Q: The target is a non-specific serine/threonine protein kinase from Oomycota: MDNFEQLQLLGRGGYASVFLVRSNNSDELFALKRIPRSKIVTEQQKARLEAEKSIVLVIRSPFLCRGFQIFETTEEVSILQEFVDGRALYECVWKYKDTGRFPEDVAKFFAAQLVLALRDLHANGYIHRDFKSGNVLVGKDGFAKVIDFGLSKRVFSDGKDGNGAGRTQSVCGTHFVMAPEMFFKQAYGVEIDWWSLGVVIYEMVMGHPPWGYQCPTDTTTDEYFQRIKRSADHPFHGQVETIVSSLSPDLRSLICALLQINPHERLGTNGASEVMNHVWFNDVDWEQFETNQDSIVVPYDFNEDYNAARVRTPPGQHNRKESLSSAESIDPEDNTKYFADF

The starting minibinder is: SKFPDSVLKIIYNVLEKQAKKAKKTSEKRQLVEYVIGRLAYFLEQMKDSGMENYDEYVKKLRKIAKKFEKAKTDEELKELIKELKDFIDELLQ

Co-folded model of the target and the binder:
């Protein structure tokens, strides 16, 4: 029987907890995703678990988190998987330099890996359905892996899983990456993940997803998606001109092609090769990413942590009322309980 | 923790730097929308973190966003820039 020492909690979600564990045999570190059997009751919950197990155990991709073993007890099912010692992609973006957004060469480096991640997932008949920067870990070596397949679904192009011809219909996932056809309860396929990639690339270079000022939770999802419907062709409209003009026309073209509201016109609908062949990627050596990552000059320094001290407060502003003399709560989050989402 | 104070300080510094450059009303409008977008995304990521006064902060940002949707004049946009600075200062408390 494998012997593992549980070291610390890495994250907790709605029905699973993930722990850092060490093998007593090899001293190697792993992530152990522990799922109480009380959370695997419905047929849908069981199907999601089987999809997640199949993805991590069967698919071999340097861009997808790998699973090694399943443990089962009367109380829980556990998935032993690769430990990525790193940060979520959105954290890497937000901490980047003094801007909180990536330059194009850094964004392209990550985007290329995410295209290949989606290619590999889709080639095996799965849709991610919750593809967001929070589900991408950047390791200390600067390379990215897609994690958490708990909302993924198998759709065969000629099979009976899902809705036949590679389609399904259920609504799930995170609203700010959700493709319009999912929200409008239409049948959908892999093209929803290409929409979500467009959102992630936009976020990398802008520091926020498109249409993000719908933060208030009381704003209805209908109102949010009506804005998308009106604005999808123009995701840069109304944005800061100095930021937008710093983006190449090729990048803006890629993002607009991925954020097509009509899934039949969306880049990637006919396969990942459509995305890989977009002009913005012309200088990418795709084979190097797949087979020779050690030779890539990584344009991102994982160990360089930006902090606000590198962006000096302008004279005079520091001395004014900014003084934390706000009439609101004075004590910082000492009394706030943080629960890390995985 | 997912969102240290340094993230809010970056947003504040971008607002300050760009406000100095924004001469036209349209540039101020773009800046206000950008900062609202960054703050909305920040609050979205804090949604399940146990952040104290989260709902109050969401309501305040919504009020700012509604004022922005109605704002037409340079002076209204200057006021929104000030409101955003004050809001970020409040979040940093």
């Amino acid at each position: 029987m494998d012997n593992f020492e549980q070291l610390q909690l890495l994250g907790r979600g709605g029905y699973a907890s993930v722990f850092l564990v060490r093998s007593n045999n090899s001293d190697e570190l792993f992530a152990l995703k522990r799922i109480p059997r009380s959370k695997i009751v419905t047929e849908q919950q069981k199907a999601r678990l089987e999809a997640e197990k199949s993805i991590v155990l069967v698919i071999r991709s340097p861009f997808l988190c790998r699973g090694f073993q399943i443990f089962e007890t009367t109380e829980e099912v556990s998935i032993l998987q690769e430990f990525v010692d790193g940060r979520a992609l959105y954290e890497c973006v937000w901490k980047y330099k003094d801007t909180g957004r990536f330059p194009e060469d850094v964004a392209k480096f990550f985007a290329a890996q995410l295209v290949l991640a989606l290619r590999d997932l889709h080639a095996n008949g799965y849709i991610h359905r919750d593809f967001k920067s929070g589900n991408v870990l950047v390791g200390k070596d600067g390379f990215a892996k897609v994690i958490d397949f708990g909302l993924s679904k198998r759709v065969f192009s000629d099979g009976k899983d899902g809705n036949g011809a590679g389609r399904t219909q259920s609504v799930c996932g995170t609203h700010f990456v959700m493709a319009p056809e999912m929200f409008f309860k239409q049948a959908y396929g892999v093209e929803i993940d290409w929409w979500s990639l467009g959102v992630v690339i936009y976020e990398m270079v802008m520091g926020h997803p498109p249409w993000g000022y719908q933060c208030p939770t009381d704003t209805t999802t209908d109102e949010y998606f009506q804005r998308i419907k009106r604005s999808a062709d123009h995701p840069f409209h109304g944005q800061v001109e100095t930021i937008v003009s710093s983006l190449s026309p090729d990048l803006r073209s890629l993002i607009c092609a991925l954020l097509q509201i009509n899934p039949h016109e969306r880049l990637g609908t006919n396969g990942a090769s459509e995305v890989m062949n977009h002009v913005w990627f012309n200088d990418v050596d795709w084979e190097q990413f797949e087979t020779n990552q050690d030779s890539i000059v990584v344009p991102y320094d994982f160990n360089e942590d930006y902090n606000a001290a590198r962006v000096r407060t302008p004279p005079g502003q520091h001395n004014r009322k900014e003084s934390l003399s706000s009439a609101e709560s004075i004590d910082p989050e000492d009394n706030t309980k943080y629960f890390a989402d995985f | 923790s997912k969102f240290p104070d340094s993230v809010l300080k970056i947003i504040y510094n971008v607002l300050e730097k760009q406000a100095k450059k924004a001469k036209k009303t349209s540039e101020k409008r773009q800046l206000v929308e950008y900062v609202i977008g960054r703050l909305a995304y920040f609050l979205e990521q804090m949604k399940d973190s146990g952040m104290e006064n989260y709902d109050e902060y969401v309501k305040k940002l919504r009020k700012i966003a509604k004022k922005f949707e109605k704002a037409k004049t340079d002076e209204e946009l200057k006021e929104l820039i000030k409101e955003l600075k004050d809001f970020i200062d409040e979040l940093l408390q």

How does it sit on the kinase?

A: All structures and binding outcomes here are computed predictions, not experimental measurements. The binder's second helix supplies most of the interface. Its R38 hydrogen-bonds to the backbone of target T99 and G207, while its Y41 nestles among target W94, F176, E203, H208 and P209. The first and third helices add flanking contacts.

Q: What does R38N do?

A: It replaces the arginine holding those backbone groups and lying against target H208. Predicted binding is greatly reduced, and the variant has no reliable placement. Asparagine is probably too short to make the same bonds.

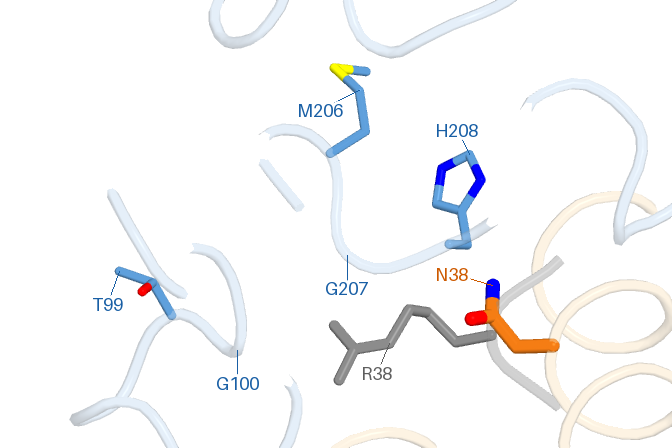
R38N near target T99, G207 and H208, with the old side chain gray, the new one orange and target residues blue. Each close-up shows one of several predicted models, with close polar atoms joined by dashes; the discussion ignores those that don't recur across predictions.

Q: And F3M, in the first helix?

A: Binder F3 rests on target W94. The mutation leaves predicted binding essentially unchanged. Methionine touches target E91, W94 and K95, perhaps an even trade for the aromatic ring. The starting design stays.

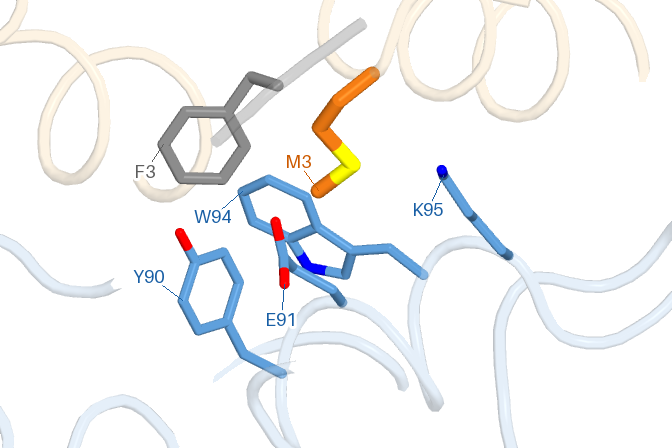
F3M beside target E91, W94 and K95, with the old binder overlaid on the new placement.

Q: What about F68H?

A: Binder F68, in the third helix, has no lasting contact with the kinase. Predicted binding is improved, making this the best design so far. Histidine makes no steady contact either, but the binder resettles: its Q30 meets target G238, its R62 meets target T217, and its I36 leaves target Y213. These changes do not clearly explain the gain.

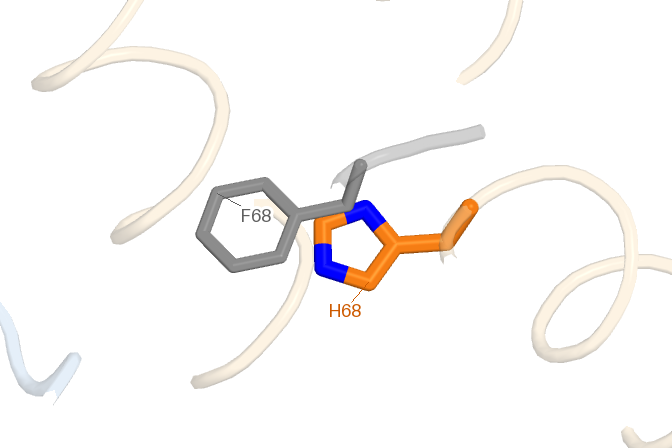
F68H, with no target residue close enough to draw.

Q: How does K2E fare on that background?

A: Binder K2, at the start of the first helix, has no consistent target partner. Reversing its charge makes little difference to predicted binding. Glutamate finds no partner either, which may be why, and it is not kept.

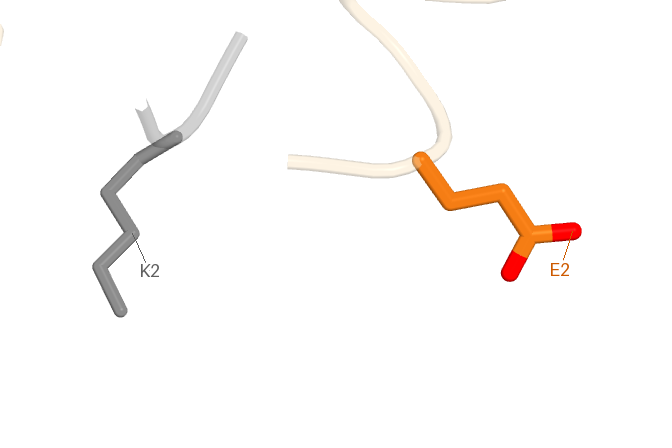
K2E, with the old binder overlaid on the new placement and no target residue near enough to show.

Q: What happens with G37N?

A: Binder G37, in the second helix, only grazes target H208. This variant improves predicted binding. Asparagine lies against target H208 and Y213 and hydrogen-bonds to the Y213 backbone, plausibly filling space that glycine leaves empty. Binder R62 also forms a salt bridge with target D218. G37N joins F68H in the best design so far.

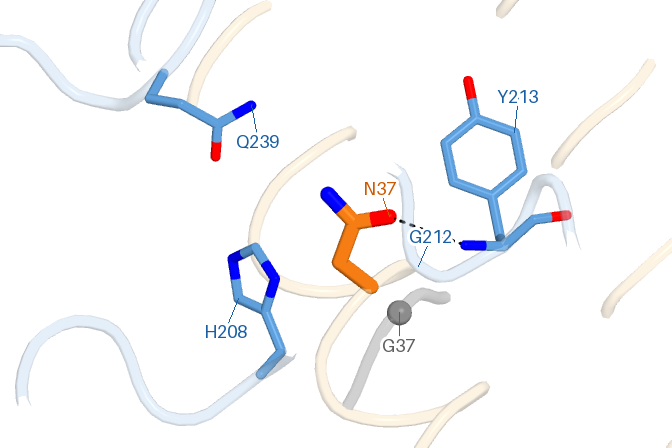
G37N among target H208, G212, Y213 and Q239.

Q: And V14Q+R38Y+Y41I?

A: Binder V14 touches target T99, and binder R38 holds the target backbone. Binder Y41 sits in its largely aromatic pocket, hydrogen-bonding to target S133 and E203. Predicted binding is sharply reduced, no dependable arrangement emerges, and the variant is dropped. Losing arginine is a likely contributor, given R38N, though the other mutations may also hurt.

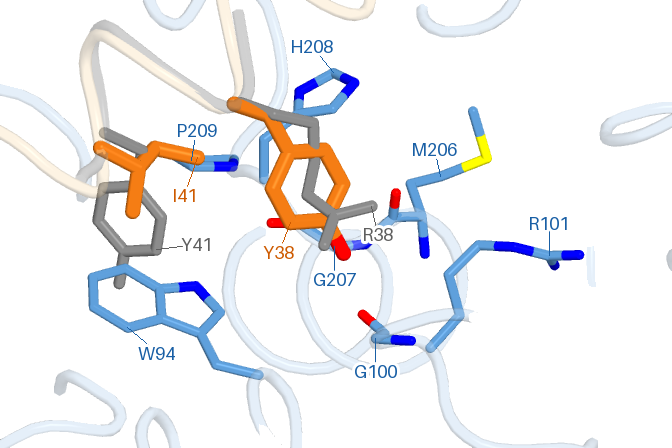
Y41I and R38Y near target W94, G207 and H208, with the variant overlaid on the earlier placement.

Q: What does E44K do?

A: Binder E44, in the second helix, has no stable target contact in the best design so far. Predicted binding stays about level, so glutamate remains. Lysine reaches target F342 and binder K47 pairs with target D341, but binder F3 leaves target W94. Such gains and losses may cancel.

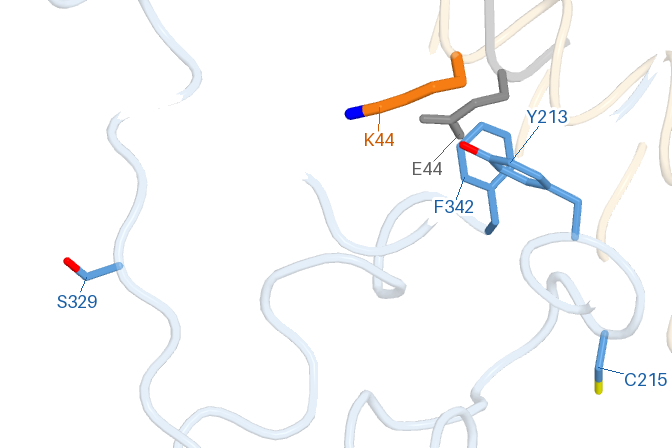
E44K with target Y213, C215, S329 and F342.

Q: What about V14I?

A: Binder V14 leans on target T99 from the first helix. There is no appreciable change in predicted binding. Isoleucine meets the same threonine, so its extra carbon seems to add little, and valine stays.

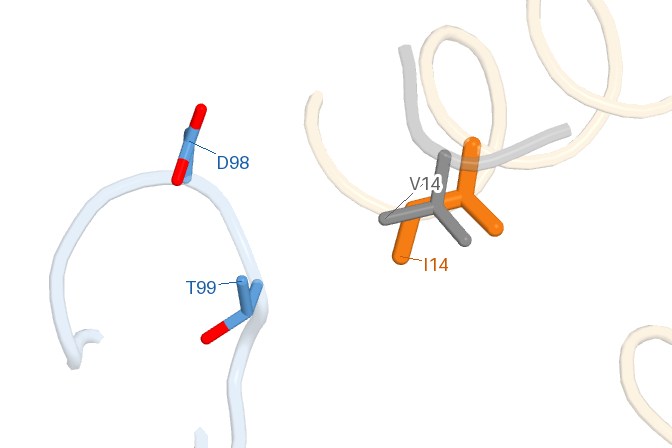
V14I beside target D98 and T99.

Q: How does A19L+Y41F+K85Q compare?

A: Binder A19 and K85, in the first and fourth helices, lack regular target contacts, while Y41 bonds to target S133 and E203. Predicted binding is effectively unchanged, and the set is not adopted. Binder L19 and Q85 remain unengaged. Phenylalanine keeps the pocket contacts without the hydrogen bonds, suggesting that the ring matters more than the hydroxyl, although Y41F is not tested alone.

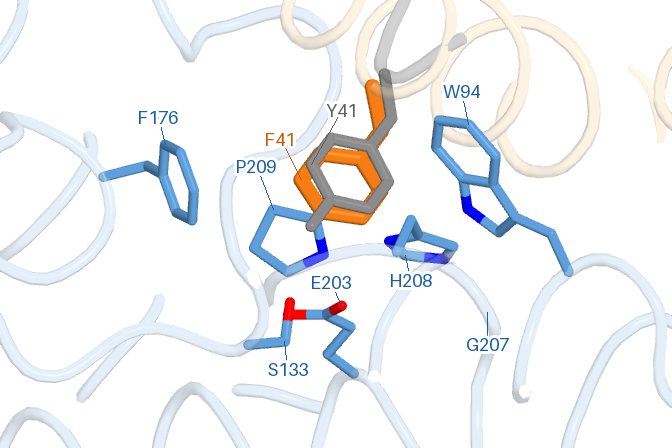
Y41F amid target W94, S133, F176, E203 and H208.

Q: And Q30N?

A: Binder Q30, in the second helix, lies along target Q239, V240 and E241, bonding to the E241 backbone. Shortening it leaves predicted binding much the same. Asparagine touches target G238 and Q239 and bonds to the Q239 backbone, apparently a comparable grip on this loop. Glutamine is retained.

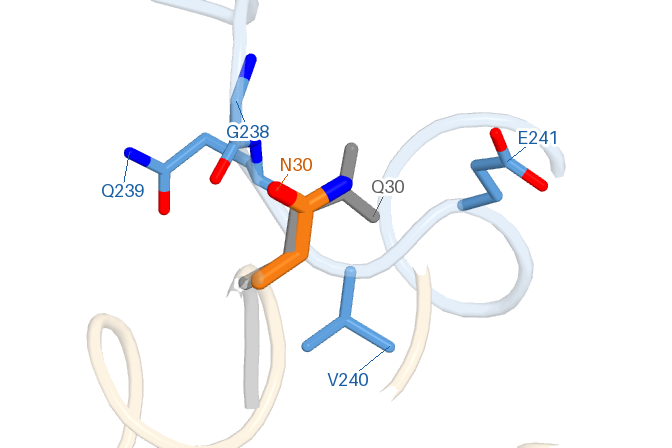
Q30N alongside target G238, Q239, V240 and E241.

Q: What comes of K2H?

A: Binder K2 still has no steady partner. Predicted binding is about unchanged, and lysine stays. Histidine does not engage the target either, and a new bond from binder R38 to the target G100 backbone brings no evident benefit.

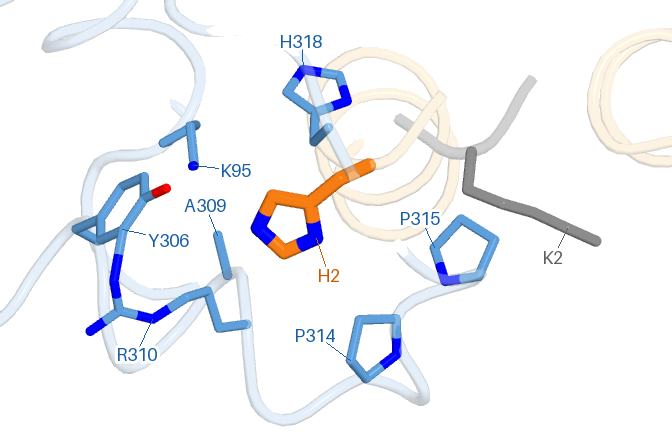
K2H with target K95, Y306, R310 and H318.

Q: What about I10V+F42R+E44Q?

A: Binder I10 touches target K95 and T99, binder F42 rests on target W94, and binder E44 is unengaged. The combination reduces predicted binding substantially and is discarded. Valine keeps only target T99, arginine still meets target W94, and glutamine finds no partner. Binder R38 also trades its backbone bond to target G207 for one to G100. Replacing a hydrophobic ring with a charge beside the tryptophan may be costly, but no variant isolates F42R.

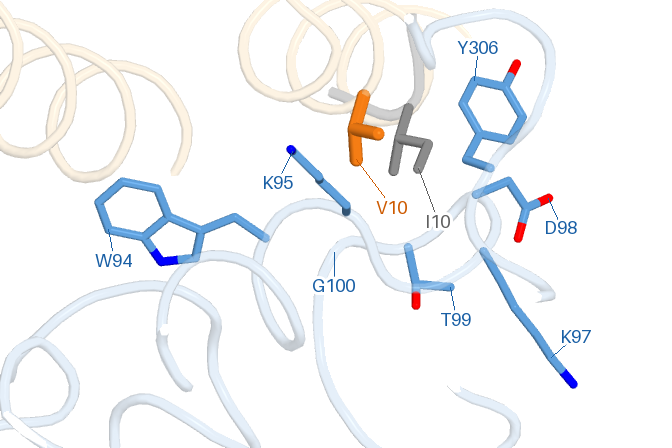
I10V near target W94, K95, D98 and T99.

Q: How does Q45M do?

A: Binder Q45, in the second helix, contacts target Y90 and W94. Predicted binding hardly moves, so the mutation is left out. Methionine keeps both neighbours and adds target F176, and the contacts do not explain why that brings no gain.

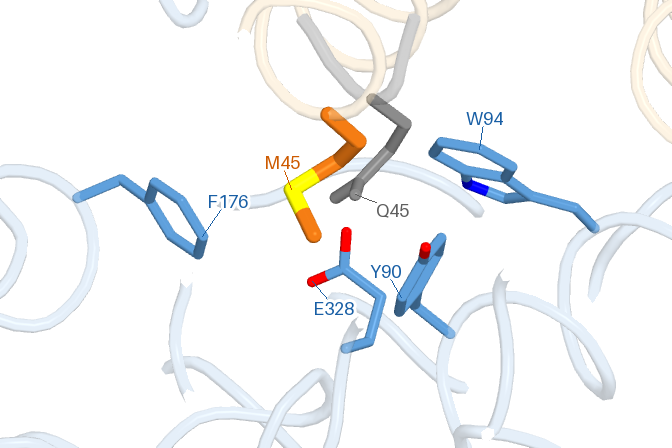
Q45M beside target Y90, W94 and F176.

Q: And S6E+Q18L+E44M?

A: In the binder's first helix, S6 just brushes target K95 and Q18 hydrogen-bonds to target T242. Binder E44 still lacks a partner. Together the mutations improve predicted binding and are carried forward. Glutamate forms a salt bridge with target K95, leucine meets target V240, and methionine settles against target F176 and F342, while binder R62 loses target D218. Charge pairing and hydrophobic burial could both help, but their shares cannot be separated.

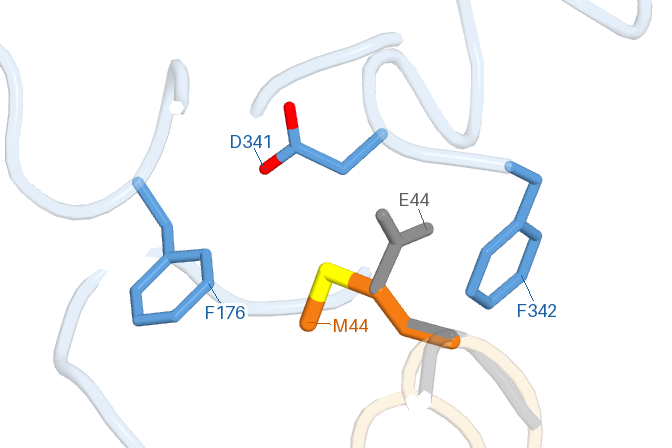
E44M near target F176, D341 and F342, with the old binder overlaid on the new placement.

Q: Which design is best overall?

A: The one carrying S6E+Q18L+G37N+E44M+F68H. Its predicted binding is greatly improved over the start, and its interface is modelled with confidence.

Its sequence is: SKFPDEVLKIIYNVLEKLAKKAKKTSEKRQLVEYVINRLAYFLMQMKDSGMENYDEYVKKLRKIAKKHEKAKTDEELKELIKELKDFIDELLQ

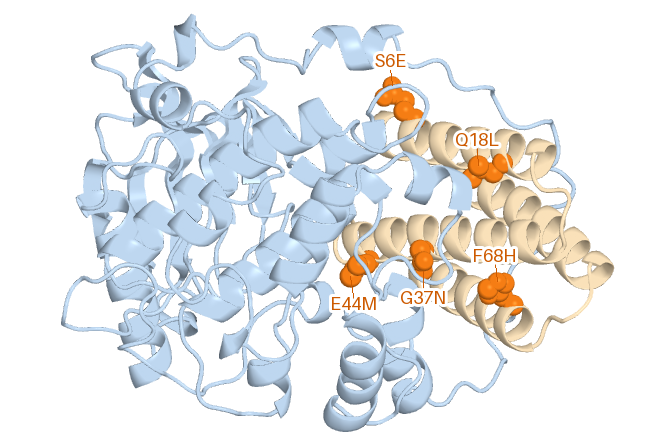
The final complex, with the target pale blue, the binder pale orange and side chains that differ from the start as orange spheres.

Q: So what does this target want from a binder?

A: The predictions favor a second helix with arginine at 38 reaching the backbone of target T99 and G207, asparagine at 37 bonding to the target Y213 backbone, and an aromatic ring at 41 among target W94, F176 and H208. As a group, they also favor an acid at binder position 6 near target K95, with hydrophobic side chains at 18 and 44 facing target V240, F176 and F342. Histidine at binder position 68 helps for unclear reasons, while positions 2, 3, 30 and 45 tolerate the substitutions tried.

Avoid shortening binder R38. On the less direct evidence of combined mutations, be wary of removing the ring at binder position 41 or placing a charge at 42.